# Exploring a nanobody interface on dynein light chain

The surface this nanobody covers on an ascidian dynein light chain is mostly helical. One stretch is rich in lysines, while its neighbor offers glutamates and aromatic side chains.

Target sequence: NQVKAEIKKKQVSGKLEKGILNIAKHAAKHCKTDKEKAEYIKGELDEEFGGPWNVIVGKKFGGVITHIPDHFIYFNIKAVFHLIYSTRNMKGVV

Starting nanobody: QVKLEESGGGLVQAGGSLRLSCAASERRLIFYDMAWFRQAPGAEREFVAVIDWDGDSTYYADSVKGRFTISRDNAKVTVYLQMNNLKREDTAVYFCAVAFGLLGDTGPESMEYWGQGTQVTVSS

Predicted structure:
């Protein structure tokens, strides 16, 4: 009944990691398509932590990305993989 | 900008019941764990109960176990505290609070947002 996230690789911790995982689990319960999940997750992350976030959700894909420190996580919920990262931290930019 | 508004406090006889509510102003708080704390006059703020973001896990201070029940309704972005068999020792200002990842660290310094508090007074 409760979905679990299996983390494959990350460079993220603390509040940000927990926020990402909670939002993704919510999307897994309430969104129908992978695109809907990605749109939902990105919107919530941009709002909560500042953007821009990049979110890829799917059952099968390859990817190579560059990210700023502490803004990367790759995990699956069941058979659905989530690649989530940021290349800029607008919330922390002065 | 985030506001947490407690309600439901008041005066009640020992052995009685009260139900506290805390409504959040922003929908994004559904992703936060939610907790109740209380503070008696002259005392430090103390943990009462916590419920995780999706409602699956709860944890209670020993002093309230079996008498208090925490719950949440994410459609209303609201956390509740059902308080039964109230004792004089339960007299305090009750605060709701939220943060990520509370089920492992319930210290008040871990909380990101706090409500204003609601008074609960238990008379003999």

Every structure and outcome here is computed rather than measured. Residues are numbered sequentially along each chain, without an antibody numbering scheme. Each candidate is made from the best design so far, called the template, and compared with it. The nanobody's binding loops are CDR1, CDR2 and CDR3.

## 1. F31L

Problem: Does the F31L candidate lose affinity for the target?

Solution: Yes, a large loss is predicted. In CDR1, F31 rests against target N22, I23, H26, Y40 and E44, and makes a backbone hydrogen bond to N22. With leucine, no reliable binding pose emerges, suggesting that this patch needs a broad ring.

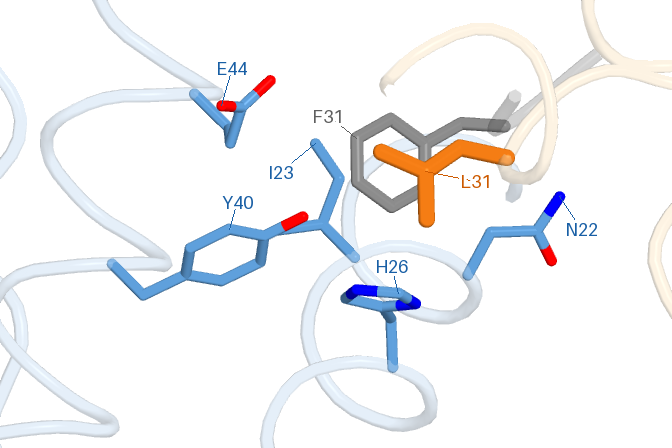
F31L is shown with the old side chain in gray, the new one in orange, and target N22, I23, H26, Y40 and E44 in blue. Dashes in these pictures mark polar contacts in a single prediction; some don't hold up in repeat predictions, and the text doesn't count them.

## 2. D54L

Problem: Would dropping D54L from the panel mean missing a better binder?

Solution: No, drop it; predicted binding declines sharply. D54 in CDR2 only grazes target K29, yet the leucine candidate cannot be placed with confidence. So faint a contact does not explain the loss.

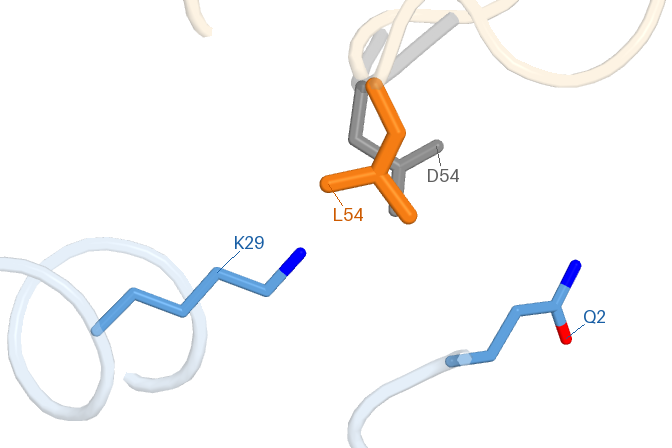
D54L appears with target Q2 and K29.

## 3. F31R and D56Q

Problem: Does the candidate with F31R and D56Q bind less well than the template?

Solution: Yes, far less well in the prediction, and its pose is uncertain. Arginine puts a flexible, charged chain where the F31 ring meets target I23 and Y40. That seems a likelier cause than altering D56, which just brushes target Q2, but the changes are not tested separately.

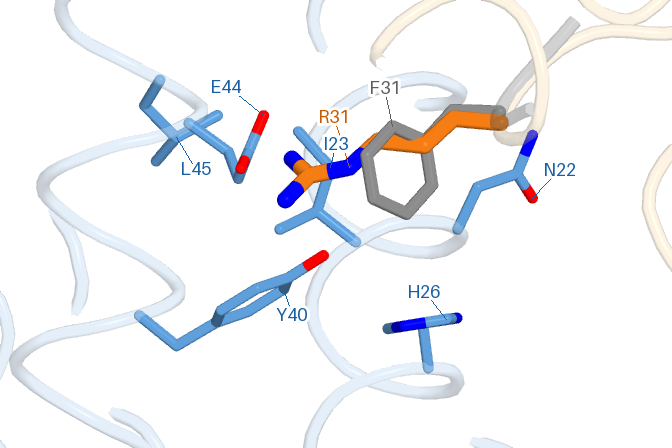
F31R is laid onto the template's pose beside target N22, I23, H26, Y40, E44 and L45.

## 4. R27G and R28K

Problem: Before R27G and R28K go on the order sheet, do they hurt binding?

Solution: Yes, modelled binding suffers badly, with no dependable pose. In CDR1, R27 has no lasting target contact, while R28 forms a salt bridge with target E48. Lysine keeps the charge but may lack arginine's reach, or glycine may loosen the loop.

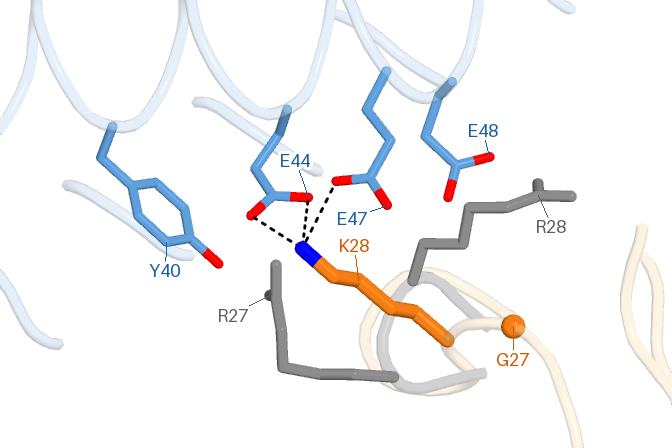
R28K and R27G are shown with target Y40, E44, E47 and E48.

## 5. R28H and E112K

Problem: What is the expected outcome of R28H with E112K?

Solution: Probably much weaker binding, and no convincing complex emerges. The template pairs R28 with target E48, and E112 in CDR3 with target K15. A mostly neutral histidine and a reversed charge would plausibly undo both salt bridges.

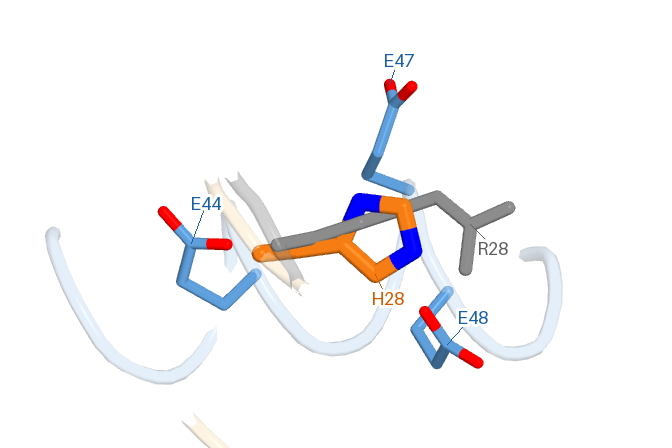
R28H is overlaid on the template's pose near target E44, E47 and E48.

## 6. G101P

Problem: After G101P, does the nanobody bind more or less avidly?

Solution: Much less avidly, the prediction suggests, leaving the pose unresolved. G101 in CDR3 hardly meets target K18, so contacts explain little. Proline may force an awkward backbone shape beside the nanobody's F100.

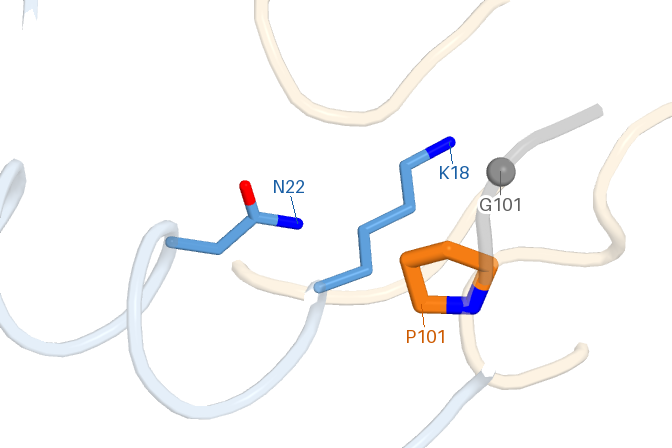
G101P appears with target K18 and N22.

## 7. D54Y and F100P

Problem: Does the candidate with D54Y and F100P lose affinity?

Solution: Yes, predicted affinity falls steeply, and placement becomes unreliable. F100 in CDR3 lies against target K15, K18, G19 and F49, a surface proline probably cannot cover. D54, close to target K29, is also sensitive to replacement, so either change could be responsible.

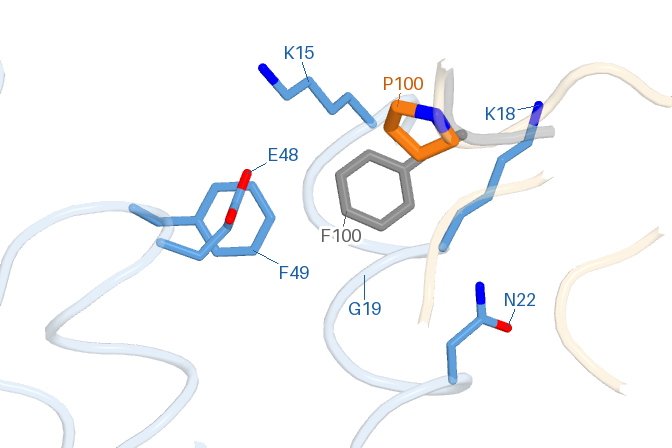
F100P is laid onto the template's pose among target K15, K18, G19, N22, E48 and F49.

## 8. R28G and F100W

Problem: I'm tempted to drop R28G with F100W. Would I miss a better binder?

Solution: No, computed binding declines greatly, without a trustworthy pose. Glycine removes the side chain that pairs with target E48, and tryptophan may be too bulky for the space over target G19. Their effects cannot be separated here.

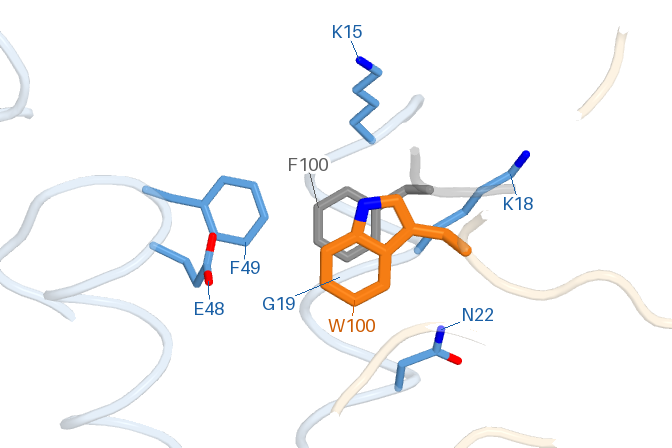
F100W is shown with target K15, K18, G19, N22, E48 and F49.

## 9. W53F and E112D

Problem: Does the candidate with W53F and E112D bind less well than the template?

Solution: No, it is predicted to bind better. In CDR2, F53 still lies against target N22 and K25, giving up tryptophan's hydrogen bond to N22 and contact with H26. D112 keeps the salt bridge to target K15, and its shorter chain no longer sits close to target E48, which may ease repulsion.

Elsewhere, the nanobody's S110 gains a backbone hydrogen bond to target K15, and its F31 stops packing against target N22. Either change could supply the benefit, and both enter the template.

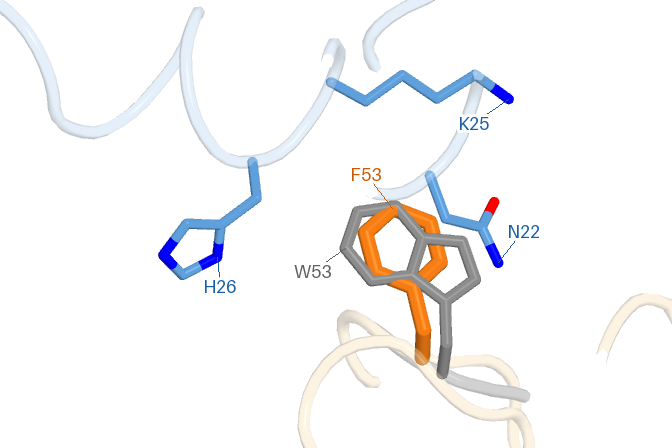
W53F appears with target N22, K25 and H26.

## 10. F31V

Problem: Before I order F31V, does it hurt binding?

Solution: Yes, predicted binding suffers. V31 keeps the backbone hydrogen bond to target N22 and contacts with I23 and H26, but loses Y40 and E44. The nanobody's I30 and F53 now meet target H26, while its F100 trades target E48 for N22. These adjustments apparently cannot replace the ring's reach, so F31 stays.

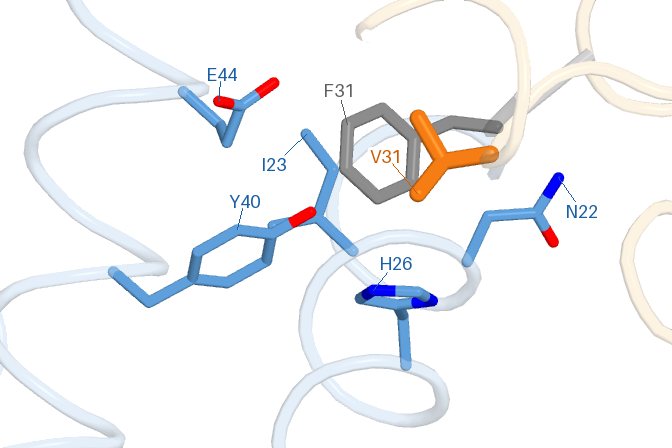
F31V is shown with target N22, I23, H26, Y40 and E44.

## 11. D56W

Problem: What is the expected binding outcome of D56W?

Solution: Probably improved binding. In the current template, D56 in CDR2 forms a salt bridge with target K29. Tryptophan instead lies against N1 and Q2 at the start of the target chain. Its broad face may be worth more than a charge pair that competes with water. D56W is carried forward.

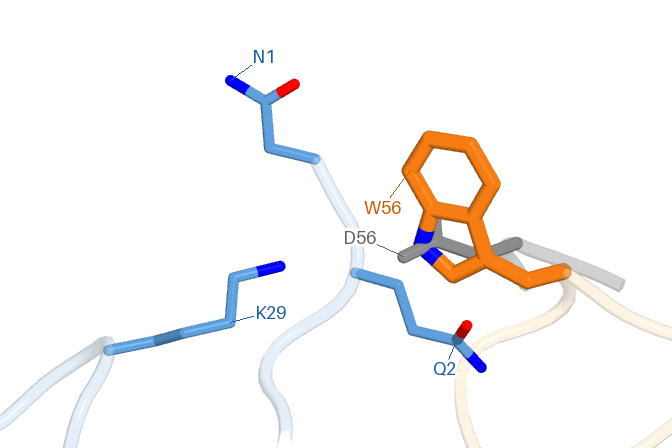
D56W appears with target N1, Q2 and K29.

## 12. D33L and F100H

Problem: After D33L and F100H, is binding more or less avid?

Solution: Far less avid, by prediction, with no clear pose. D33 in CDR1 only skims target K18 and N22, whereas F100 contacts target K15, K18, G19, E48 and F49. The smaller, more polar histidine may fit that site poorly, though D33L could contribute.

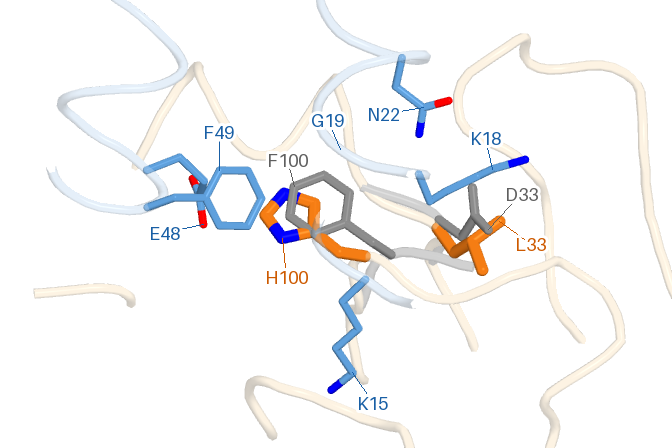
F100H and D33L are overlaid on the template's pose with target K15, K18, G19, N22, E48 and F49.

## 13. F53W

Problem: Does the F53W candidate lose affinity for the target?

Solution: Yes, the computed loss is large. Tryptophan keeps the contacts with target N22 and K25, and recovers its hydrogen bond to N22 and its contact with H26. Those additions do not explain the decline, but this single reversal shows that the present template favors phenylalanine. More contacts need not mean a better design.

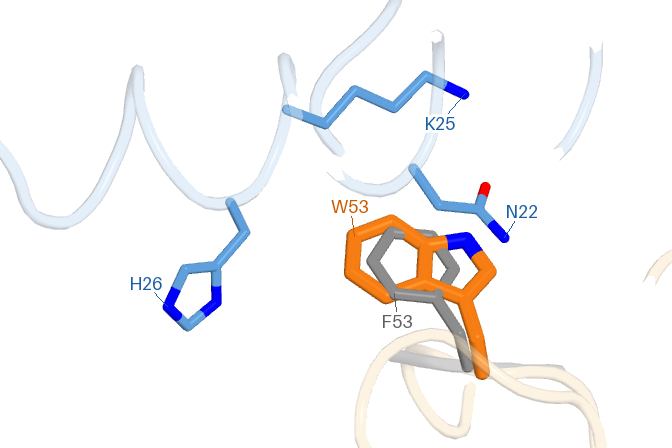
F53W is shown with target N22, K25 and H26.

## 14. G101R and S110A

Problem: Would leaving out G101R with S110A mean missing a better binder?

Solution: Yes, keep it; it is predicted to bind better. Where G101 only grazes target K18, R101 makes a backbone hydrogen bond to it. A110 preserves serine's backbone hydrogen bond to target K15, and the nanobody's L102 gains contact with target G14.

Arginine is an unlikely electrostatic partner for lysine, so the benefit may come from how CDR3 settles on the surface. Neither change is tested alone, and both join the template.

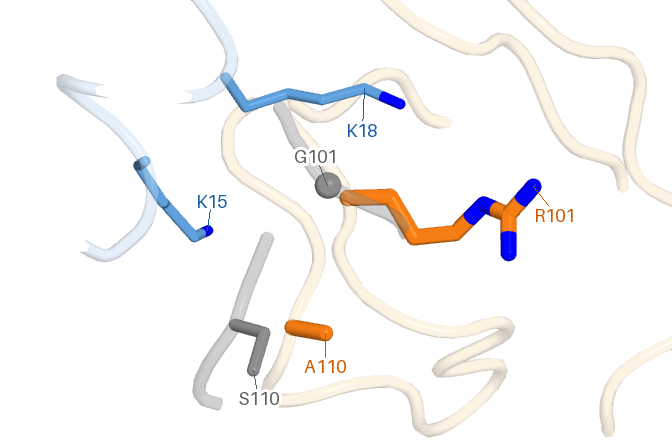
S110A and G101R appear with target K15 and K18.

## 15. D33E and M111L

Problem: Does the candidate with D33E and M111L bind less well than the template?

Solution: Yes, far less well as modelled. The longer E33 turns a marginal contact with target K18 into a salt bridge, while L111 loses methionine's light touch on target K15. The nanobody also loses the packing of L102 against target G14 and of D112 against target K15. Disturbing CDR3 may cost more than the new bridge returns.

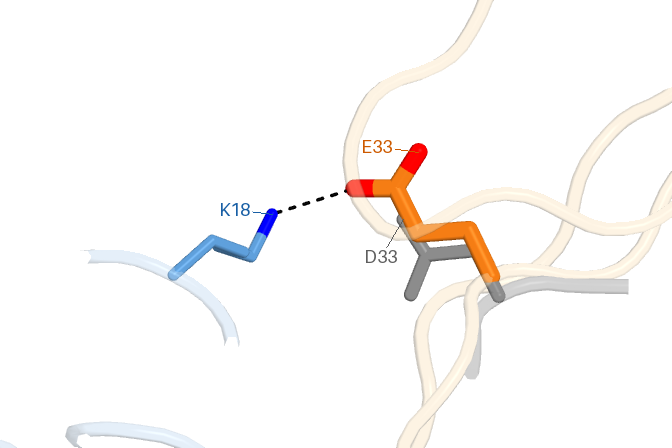
D33E is shown with target K18.

## 16. F53Y and L102K

Problem: Before F53Y and L102K go on the order sheet, do they hurt binding?

Solution: Yes, predicted binding suffers severely, and the pose is in doubt. Tyrosine adds a hydroxyl to the ring beside target N22 and K25. Lysine replaces the leucine on target G14, bringing positive charge toward a lysine-rich stretch. Either could be the problem.

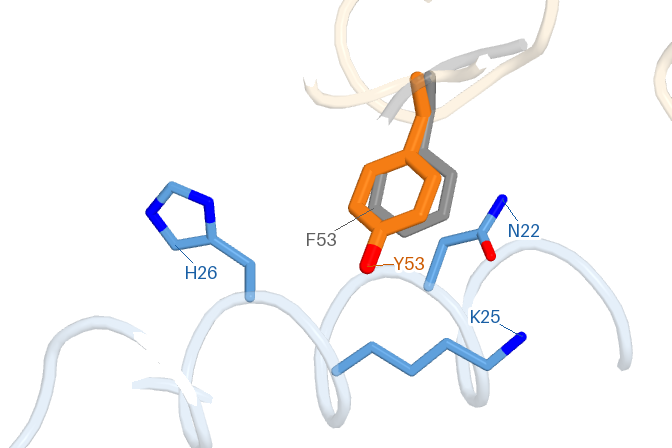
F53Y appears with target N22, K25 and H26.

## 17. D112Y

Problem: What is the expected binding outcome of D112Y?

Solution: Probably greatly diminished binding, with no credible pose. D112 lies against target K15 and forms a salt bridge with it. Tyrosine is both uncharged and much larger, so the result suggests that a compact acid suits this spot.

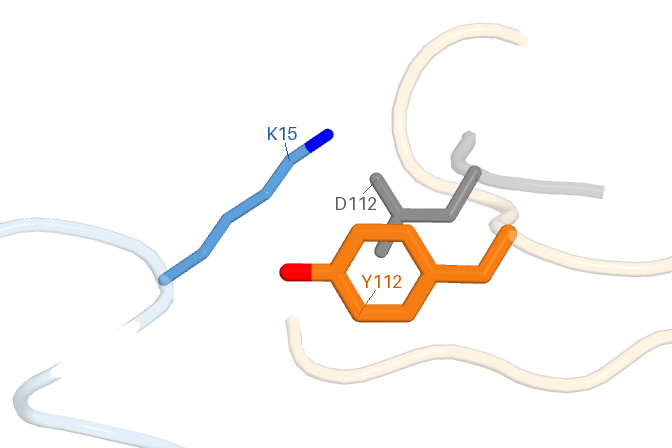
D112Y is shown with target K15.

## 18. F53W and D112K

Problem: After F53W and D112K, does the nanobody bind more or less avidly?

Solution: Much less avidly, according to the prediction, and it cannot be placed reliably. F53W, beside target N22 and K25, is already unfavorable alone in candidate 13. D112K probably adds to the damage by turning attraction to target K15 into repulsion.

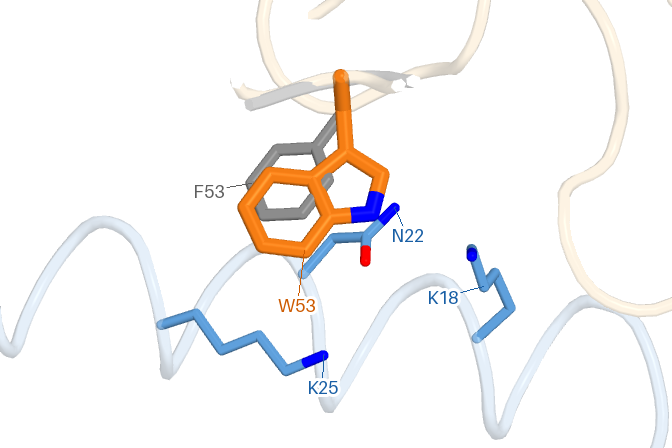
F53W is laid onto the template's pose near target K18, N22 and K25.

## What this target wants

The best design is candidate 14, which carries W53F, D56W, G101R, S110A and E112D. Its interface is modelled with confidence, and it is predicted to bind far better than the starting nanobody.

Final sequence: QVKLEESGGGLVQAGGSLRLSCAASERRLIFYDMAWFRQAPGAEREFVAVIDFDGWSTYYADSVKGRFTISRDNAKVTVYLQMNNLKREDTAVYFCAVAFRLLGDTGPEAMDYWGQGTQVTVSS

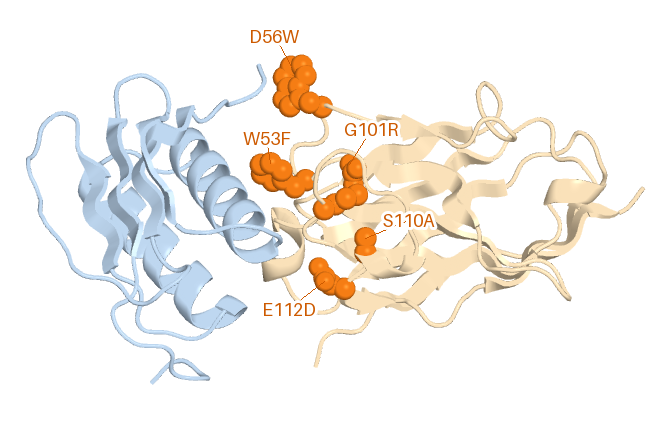
The final complex shows the target in pale blue and the nanobody in pale orange, with side chains that differ from the start as orange spheres.

The predictions favor phenylalanines against the target's helices: F31 on I23, H26, Y40 and E44, F53 on N22 and K25, and F100 on the patch around G19 and F49. They also favor tryptophan at nanobody position 56, against target N1 and Q2. Polar partners complete the arrangement, with R28 and Y32 engaging target E48 and a short acid, D112, pairing with target K15. The case for R28 and F100 is less direct, since neither is changed alone.

In CDR3, the favored design holds target K18 and K15 through backbone hydrogen bonds from R101 and A110, with L102 resting on target G14, so loop shape probably matters alongside side-chain chemistry.

On the nanobody, the predictions argue against smaller aliphatic residues at 31, tryptophan at 53, leucine at 54, proline at 101 and losing the acid at 112. They also caution against chasing an extra hydrogen bond or salt bridge without checking how the whole interface responds.